The target is the ben and cat operon transcriptional regulator from Gammaproteobacteria, possibly just one domain of it. The site combines helical residues, a pair of strands and neighbouring loops. The binder is an antibody Fv.

Target sequence: MDIRTLRYFVEVVRQQSFTRAAEKLFVTQPTISKMLKNLEDELNCTLLIRDGRRLLLTDTGRVVFRARAGDFGRIPPAGIRA

Starting design: VH: QVQLQESGPGLVKPSETLSLTCTVSGFSVSSYDYSWIRQPPGKGLEWIGYISRSGDTEFHSPLKSRVTISVDTSKNQFSLKLSSVTAADTAVYYCAKDRSQLAPGVYGLMEYDYWGQGTLVTVSS VL: DIQMTQSPSSLSASVGDRVTITCRASENIAFNVAWYQQKQGKAPKLLLYATDDLEDGVPSRFSGSGSGTDYTLTISSLQPEDFATYFCQHADFFSSTFGQGTKLEIK

Predicted starting complex, target first:
Amino acid sequence: MDIRTLRYFVEVVRQQSFTRAAEKLFVTQPTISKMLKNLEDELNCTLLIRDGRRLLLTDTGRVVFRARAGDFGRIPPAGIRA
Amino acid sequence: QVQLQESGPGLVKPSETLSLTCTVSGFSVSSYDYSWIRQPPGKGLEWIGYISRSGDTEFHSPLKSRVTISVDTSKNQFSLKLSSVTAADTAVYYCAKDRSQLAPGVYGLMEYDYWGQGTLVTVSS
Amino acid sequence: DIQMTQSPSSLSASVGDRVTITCRASENIAFNVAWYQQKQGKAPKLLLYATDDLEDGVPSRFSGSGSGTDYTLTISSLQPEDFATYFCQHADFFSSTFGQGTKLEIK
């Protein structure tokens, strides 16, 4: 599983918007949308559903989001932050 | 006819647990997601927490350590417990239903189309 | 956490007036704003969601607009029954945040 692809998913959920997540991550919206589709294909599941201009989150999407936050919530000491 | 009705003690002593129940009428409690929201007298609305139709919860961060929300499908109810109360917890407490009717395992944004009438809980000696 | 700041905190207007209430989010919230009306002694009532989608049964004189951090509720011609307090809300998957409210009084 590509960690960059997970970061894109987490940011889409936080922003509740593909366009805003793309802006914050300095990528294009088509790039983030394609990478999310690739993640869903790799996991063989749906994480997000587009309903008009709104986003819905699946059970699996909640699980993946919470696992990402818990695993990456620790901040290394200031001299080694990435 | 769709109705939500809060019930529980109107007076709670400091350091004790505030306990409220929301009774749902006109539909199954399992059909929607719910929140508890409170309003101190003369002040604004504060979201306390949420419970999904599948039992998943989310809580307002400052309250999280003191809040439990649960559902009882056999009684068509969901409930709130807020522990270690102080005078700052004096408020009108509302239960509310999320407007979205979504498939199980799908979650939308929190927006409330039906509210109970509210019940005042006073924290006092 | 997102904070929602309403203005004005209170407002007096006459029947027939056009009324505008604003809500500012602490960061860009991508149209995820709902508006509620609360009459004295009553529970809140949903007016609008997703910035500008009107809830069923709500009169068409209520409308919403905005983008980014700034969102607006407009009442195009104030009626006597519109005397109430109005709240904006940021709707989120994991939390909910209300503005502090705007009290609308009829002159």
């Amino acid at each position: 599983m590509d960690i960059r692809t997970l970061r894109y998913f987490v940011e889409v959920v936080r922003q509740q918007s593909f366009t805003r997540a793309a802006e914050k991550l300095f990528v294009t919206q088509p790039t983030i949308s394609k990478m999310l589709k690739n993640l869903e294909d790799e996991l063989n599941c749906t994480l997000l559903i587009r309903d008009g201009r709104r986003l819905l989150l699946t059970d699996t999407g909640r699980v993946v989001f919470r696992a990402r936050a818990g695993d990456f919530g620790r901040i290394p000491p200031a001299g080694i932050r990435a | 006819q769709v109705q939500l009705q809060e019930s529980g003690p109107g007076l709670v002593k400091p350091s004790e647990t505030l306990s409220l129940t929301c009774t749902v009428s006109g539909f199954s409690v399992s059909s929607y997601d719910y929140s508890w929201i409170r309003q101190p007298p003369g002040k604004g609305l504060e979201w306390i927490g949420y419970i999904s139709r599948s039992g998943d919860t989310e809580f307002h961060s400052p309250l999280k350590s003191r809040v439990t929300i649960s559902v009882d499908t056999s009684k068509n109810q969901f409930s709130l417990k807020l522990s270690s109360v102080t005078a700052a917890d004096t408020a009108v407490y509302y239960c509310a239903k999320d407007r979205s009717q979504l498939a199980p395992g799908v979650y939308g944004l929190m927006e409330y189309d039906y509210w109970g009438q509210g019940t005042l809980v006073t924290v006092s000696s | 956490d997102i904070q929602m700041t309403q203005s004005p905190s209170s407002l007096s207007a006459s029947v027939g007036d056009r009324v505008t209430i604003t809500c500012r989010a602490s960061e860009n919230i991508a149209f995820n704003v709902a508006w509620y009306q609360q009459k004295q002694g009553k529970a809140p009532k949903l007016l609008l969601y997703a910035t500008d989608d009107l809830e069923d049964g709500v009169p068409s004189r209520f409308s919403g607009s905005g983008s980014g951090t700034d969102y607006t509720l407009t009442i195009s011609s104030l009626q006597p029954e519109d005397f109430a307090t109005y709240f904006c809300q940021h709707a989120d998957f994991f939390s909910s945040t209300f503005g502090q409210g705007t009290k609308l009084e009829i002159k």

Numbering is sequential along each chain rather than by an antibody scheme. Binder residues are marked VH or VL, and the others belong to the target. All structures and binding changes here are computed, not measured. Each step mutates the running best, initially the starting design, and is compared with it.

Step 1. Is binding stronger or weaker with VH E58K and VL D52E?

Prediction: Weaker. VH E58 in CDR-H2 forms salt bridges with R62 and R66, while VL D52 in CDR-L2 pairs with R53. The variant cannot be placed reliably on the target. Repulsion between lysine and two arginines is a likelier cause than the lengthened acid, though the two are not tested separately.

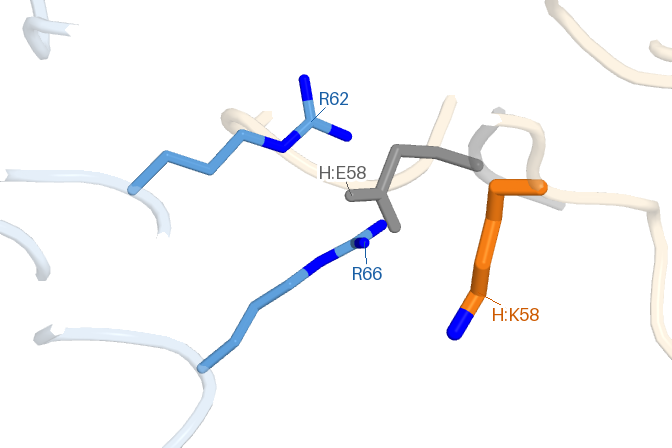
VH E58K beside target R62 and R66, with the old side chain gray, the new one orange and target residues blue, as in all close-ups. These views use one predicted model apiece and draw its polar contacts as dashes; the text counts only contacts that most of the models share.

Step 2. Might the VH G105F, VL F93N variant bind more poorly?

Prediction: Yes, much poorer binding is expected. VH G105 in CDR-H3 makes a backbone hydrogen bond with D59, and VL F93 in CDR-L3 lies against Q16, L55, L56 and L57. No dependable structure emerges. Phenylalanine may crowd the backbone contact, and asparagine is a small, polar cover for three leucines.

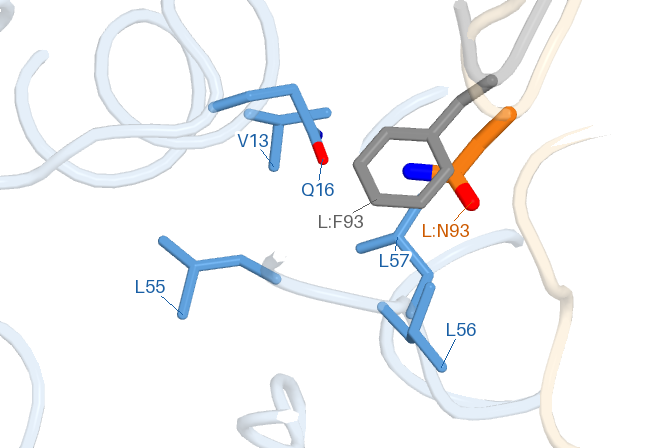
VL F93N with target V13, Q16 and L55 to L57.

Step 3. Would VH V106F with VL T51Q improve on the running best?

Prediction: No, it is a step backward. VH V106 nestles against I49 and L56, whereas VL T51 has no lasting target contact. The new binding geometry is uncertain, but an aromatic ring may be too large for the space valine fills.

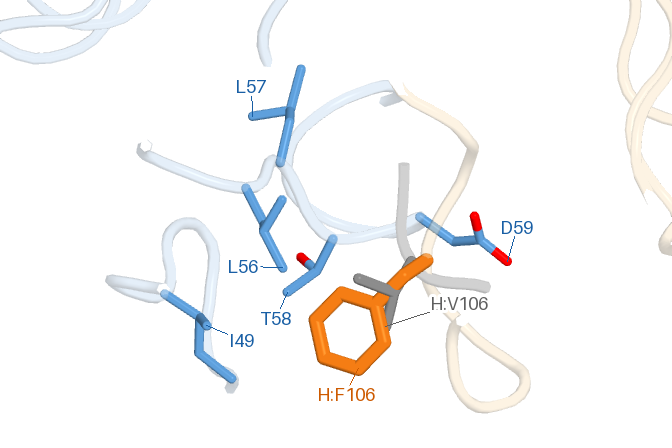
VH V106F with target I49 and L56 to D59.

Step 4. Where does the VH E58Q, VH G105R variant land relative to the running best?

Prediction: Below it. Glutamine removes the charge that pairs with R62 and R66, and arginine adds bulk where the binder's backbone meets D59. With the complex too uncertain to interpret, either change could be responsible.

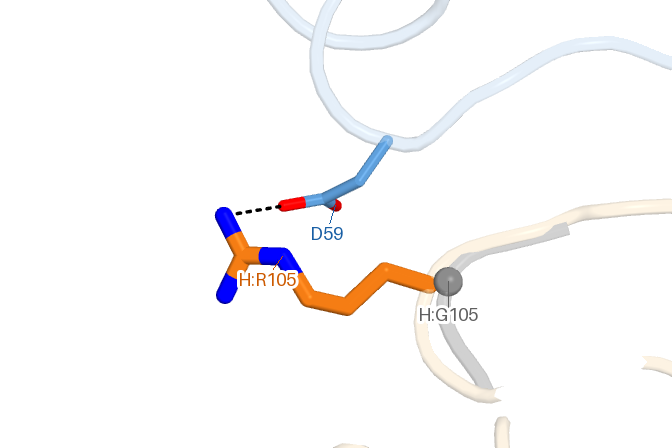
VH G105R near target D59.

Step 5. Which word fits binding with VL A30L and VL F93Y: stronger or weaker?

Prediction: Weaker. VL A30 in CDR-L1 only grazes Q15 and S17, and leucine asks for more room there. Tyrosine keeps the ring at VL 93 but brings a hydroxyl to the leucine patch. The model settles on no clear arrangement, so the cause stays open.

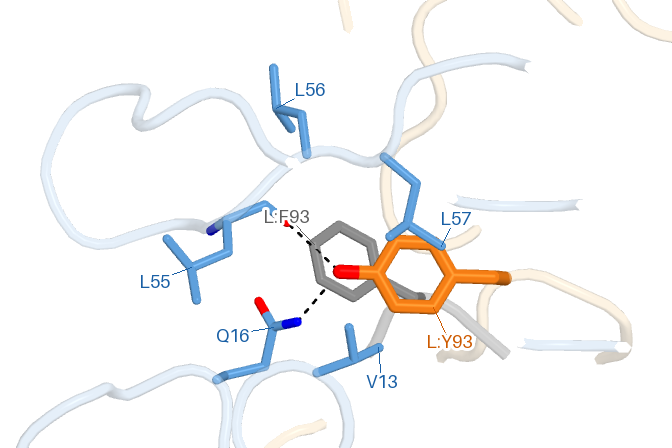
VL F93Y with target V13, Q16 and L55 to L57.

Step 6. Should VH T57V, VH L102A and VL F93V together bind more poorly?

Prediction: Yes, poorer binding is expected. VH T57 bonds to R66 through its backbone, which valine could also do. The other two mutations shrink side chains that both touch L56. Lost hydrophobic coverage is a plausible reason, although there is no trustworthy structure to check.

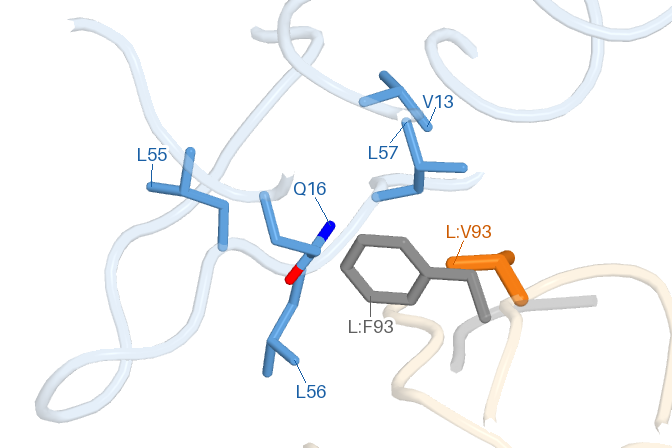
VL F93V with target V13, Q16 and L55 to L57.

Step 7. Is the VL A50Y, VL D52E, VL D92R variant an improvement?

Prediction: No, it is roughly equal. VL Y50 rests against R53 and R54, bonding to the R53 backbone, and VL E52 preserves the salt bridge to R53. VL R92, however, gives up a hydrogen bond to Q16 and brings positive charge near R74. Gains and losses may cancel. The running best remains the starting design.

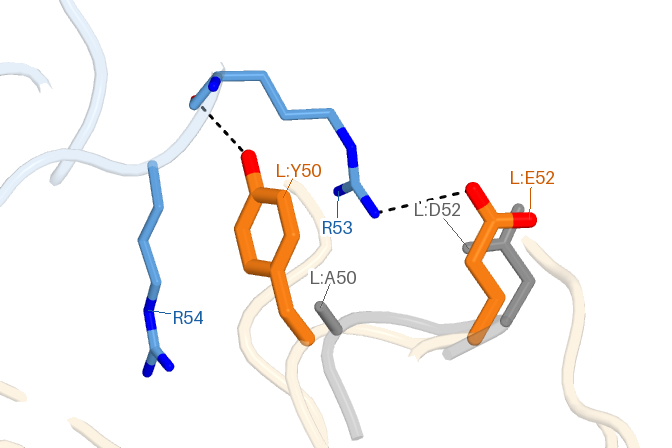
VL A50Y and VL D52E with target R53 and R54.

Step 8. Where do VH D56N and VH Y107S place the design against the running best?

Prediction: Far above it. VH D56 in CDR-H2 sits close to the like-charged D59, whereas neutral asparagine hydrogen-bonds to D59 and touches R62. VH S107 loses tyrosine's broad contact with L57, T58, D59 and R62, but keeps the backbone bond to L57 and adds a bond to R62. VH S54 now bonds to D59 too. Relief of repulsion and of crowding may both contribute. Both mutations are carried forward.

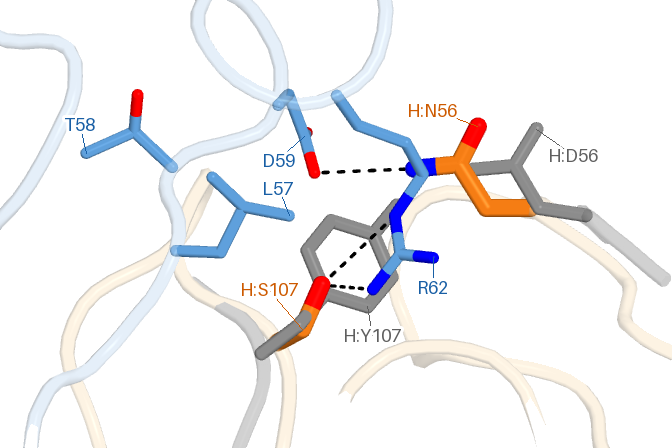
VH Y107S and VH D56N with target L57, T58, D59 and R62.

Step 9. Does binding come out stronger or weaker with VH N56T and VL F93Y?

Prediction: Weaker. VH T56 still touches R62 but loses the hydrogen bond to D59. VL Y93 retains phenylalanine's contacts and adds a bond to the L55 backbone. That bond may not repay the cost of burying a hydroxyl, though the VH change could also be at fault.

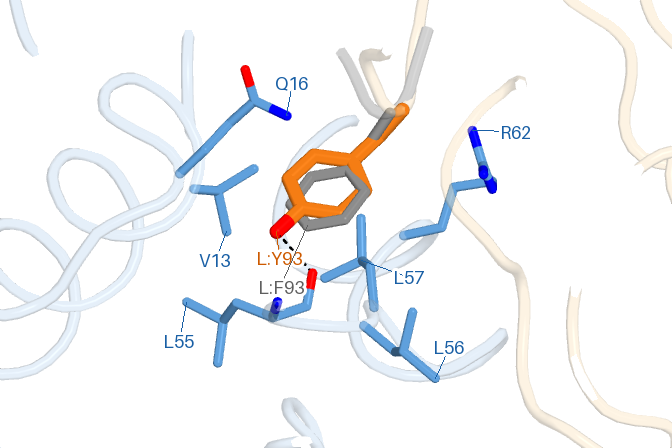
VL F93Y with target V13, Q16, L55 to L57 and R62.

Step 10. Might VH V106D with VH L109D bind more poorly?

Prediction: Yes, far more poorly. Both CDR-H3 side chains lie against L56 in the running best, and the variant has no well-defined placement. Charged groups must shed water to sit against leucine and get little in return, which probably explains the drop.

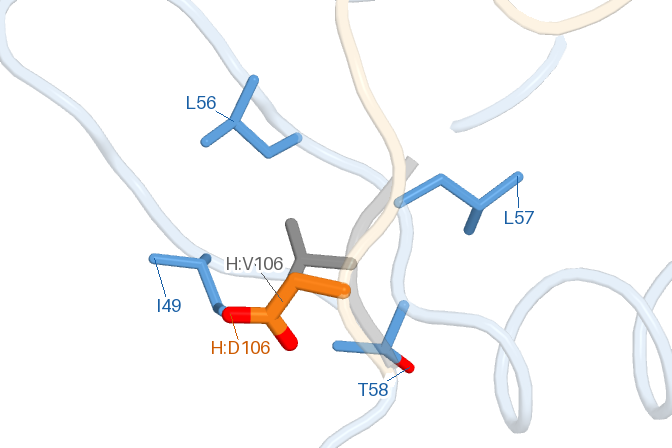
VH V106D with target I49 and L56 to T58.

Step 11. Do VL I29V and VL A91P improve on the running best?

Prediction: Yes, they are an improvement. VL 29 makes no consistent target contact before or after, and VL P91 keeps alanine's backbone bond to Q16. Meanwhile VH S54 and VH N56 lose their bonds to D59, so the contacts do not explain the gain. Proline may steady CDR-L3 in a useful shape. Both mutations are kept.

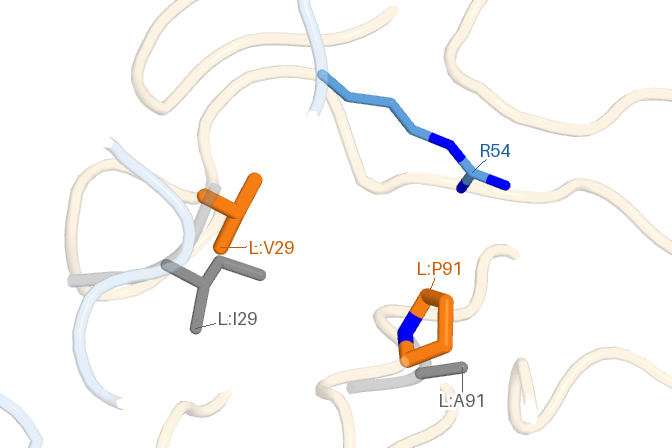
VL A91P and VL I29V, with target R54.

Step 12. Where does the VH D33Y, VL F31D variant stand against the running best?

Prediction: On par. VH 33 in CDR-H1 stays clear of the target either way. VL F31 leans on R53, and aspartate loses that contact without forming a salt bridge. New CDR-H2 bonds to D59 and R62 may compensate. Neither mutation is kept.

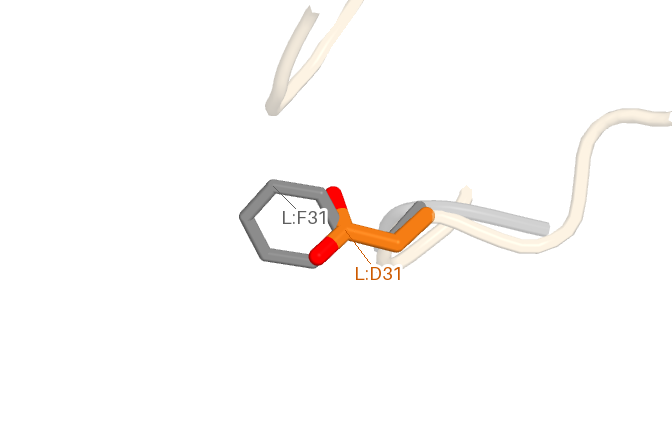
VL F31D, with the old binder laid onto the new pose and no target residue near enough to draw.

Step 13. Stronger or weaker: what do VH S107K and VH G108L do to binding?

Prediction: Much weaker. VH K107 lies against I49 and L56, without serine's bonds to the L57 backbone and R62. VH L108 only brushes L57 and R62. The backbone bond from VH G105 to D59 also disappears, as does the contact of VH V106 with L56. Together, the larger side chains seem to pull CDR-H3 out of register with the target strand.

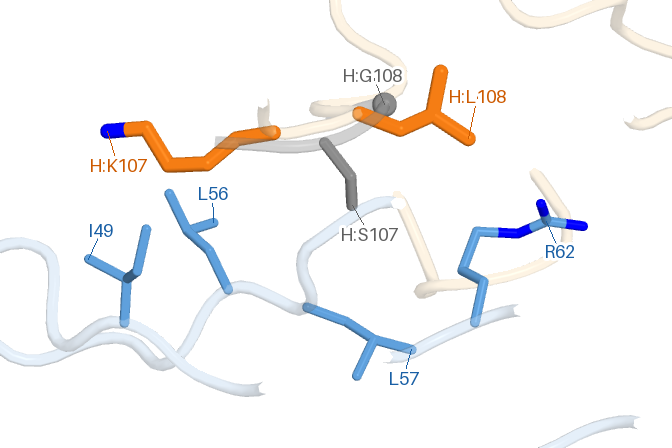
VH S107K and VH G108L with target I49, L56, L57 and R62, the old binder laid onto the new pose.

Step 14. Is poorer binding expected from VL F31W with VL H90K?

Prediction: Yes, much poorer. Tryptophan still rests on R53, and lysine replaces histidine's hydrogen bond to Q16 with its own. The listed loss is the backbone bond from VL P91 to Q16. CDR-L3 may be disturbed, but the contacts hardly account for so large a fall.

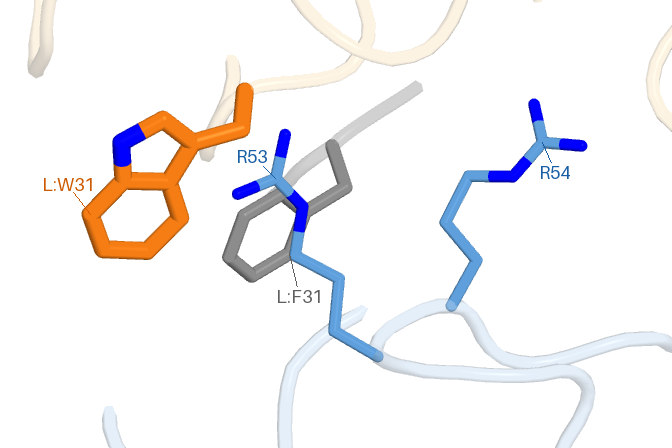
VL F31W with target R53 and R54.

Step 15. Would VH S107N and VL F94M be an improvement?

Prediction: No, they are a large step backward. VH N107 keeps the backbone bond to L57 and adds bonds along L57, T58 and D59. VL M94 touches F65 and R66, leaving the V13 and R62 contacts of phenylalanine. The binder shifts, and VL F93 comes away from Q16 and L55. The extra hydrogen bonds apparently cannot make up for a poorly seated CDR-L3.

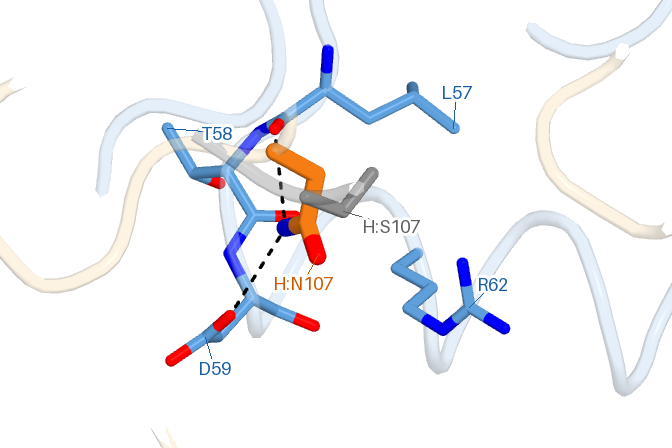
VH S107N with target L57, T58, D59 and R62.

Step 16. Where does the VL F93Y, VL F94W variant land?

Prediction: Far below the running best. VL Y93 again bonds to the L55 backbone, while VL W94 trades V13 for L57 and stays against R62 and F65. The salt bridge from VH E58 to R62 breaks, as does the VL P91 bond to Q16. Two enlarged rings may be more than this surface can accommodate.

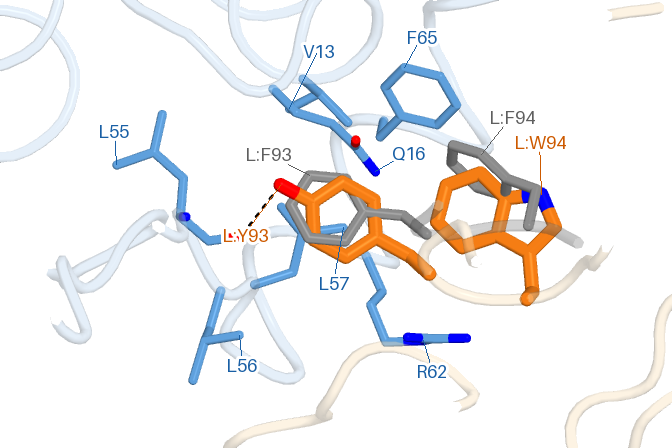
VL F93Y and VL F94W with target V13, Q16, L55 to L57, R62 and F65.

Step 17. Is binding stronger or weaker with VH N56I, VH S107I and VH L109P?

Prediction: Stronger. VH N56 has by now no stable contact, whereas isoleucine rests against R62. VH I107 keeps the backbone bond to L57 and exchanges the R62 bond for side-chain contact with L57. VH P109 meets R54, where leucine only skimmed L56. VH S100 gains a bond to R54 as VH E111 loses its salt bridge there. Closer nonpolar contact and a stiffer loop may explain the gain. All three mutations are carried forward.

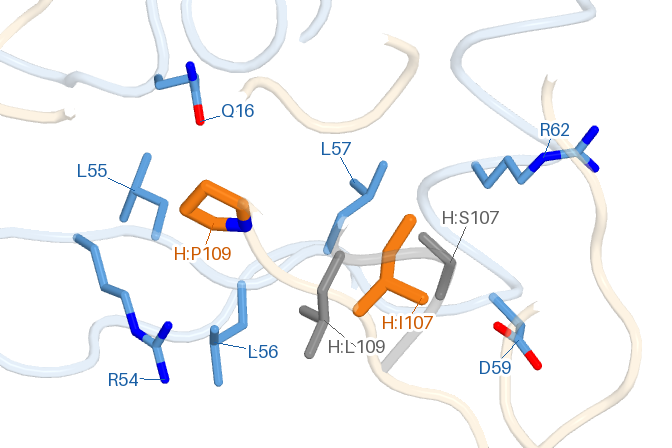
VH S107I and VH L109P with target Q16, R54 to L57, D59 and R62.

Step 18. Might the VL A30Y, VL N32Q variant bind more poorly?

Prediction: Yes, poorer binding is expected. Both original CDR-L1 residues touch the target only lightly. VL Y30 now presses against S17, and VL Q32 still just grazes Q16. The contacts offer no clear cause, though extra bulk may fit badly here.

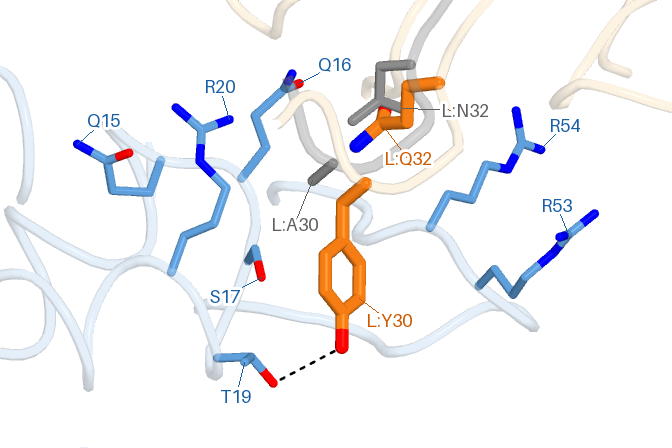
VL A30Y and VL N32Q with target Q15 to S17, T19, R20, R53 and R54.

The overall best is the step 17 design, carrying VH D56I, VH Y107I, VH L109P, VL I29V and VL A91P. It is predicted to bind far better than the start, with a confidently modelled interface.

Final design: VH: QVQLQESGPGLVKPSETLSLTCTVSGFSVSSYDYSWIRQPPGKGLEWIGYISRSGITEFHSPLKSRVTISVDTSKNQFSLKLSSVTAADTAVYYCAKDRSQLAPGVIGPMEYDYWGQGTLVTVSS VL: DIQMTQSPSSLSASVGDRVTITCRASENVAFNVAWYQQKQGKAPKLLLYATDDLEDGVPSRFSGSGSGTDYTLTISSLQPEDFATYFCQHPDFFSSTFGQGTKLEIK

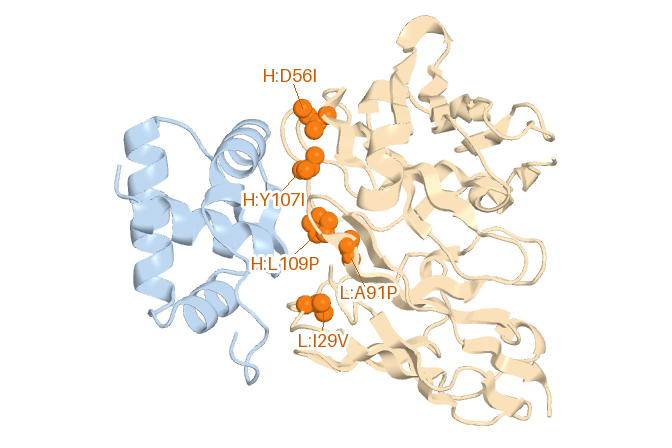
The whole final complex, with the target pale blue, the binder pale orange and side chains that differ from the start as orange spheres.

What does this target want from a binder? Since mutations always come in groups, the lessons for single positions are inferences. The predictions favor a hydrophobic centre: phenylalanines at VL 93 and VL 94 covering V13, L55 to L57 and F65, with VH L102 and VH V106 against L56. They favor preserving the backbone bonds from VH G105 to D59, VH 107 to L57 and VL 91 to Q16. Serine and isoleucine at VH 107, and proline at VL 91 and VH 109, all appear in improved designs.

Around the rim, the predictions favor acids facing the target's basic residues: VH E58 at R62 and R66, VL D52 at R53, and VL E27 at K24 and R74. Near D59, they favor an uncharged VH 56, asparagine or isoleucine. They argue against losing the acid at VH 58, putting charge against L56, enlarging the CDR-H3 glycines or replacing either CDR-L3 phenylalanine, even when the replacement offers another hydrogen bond.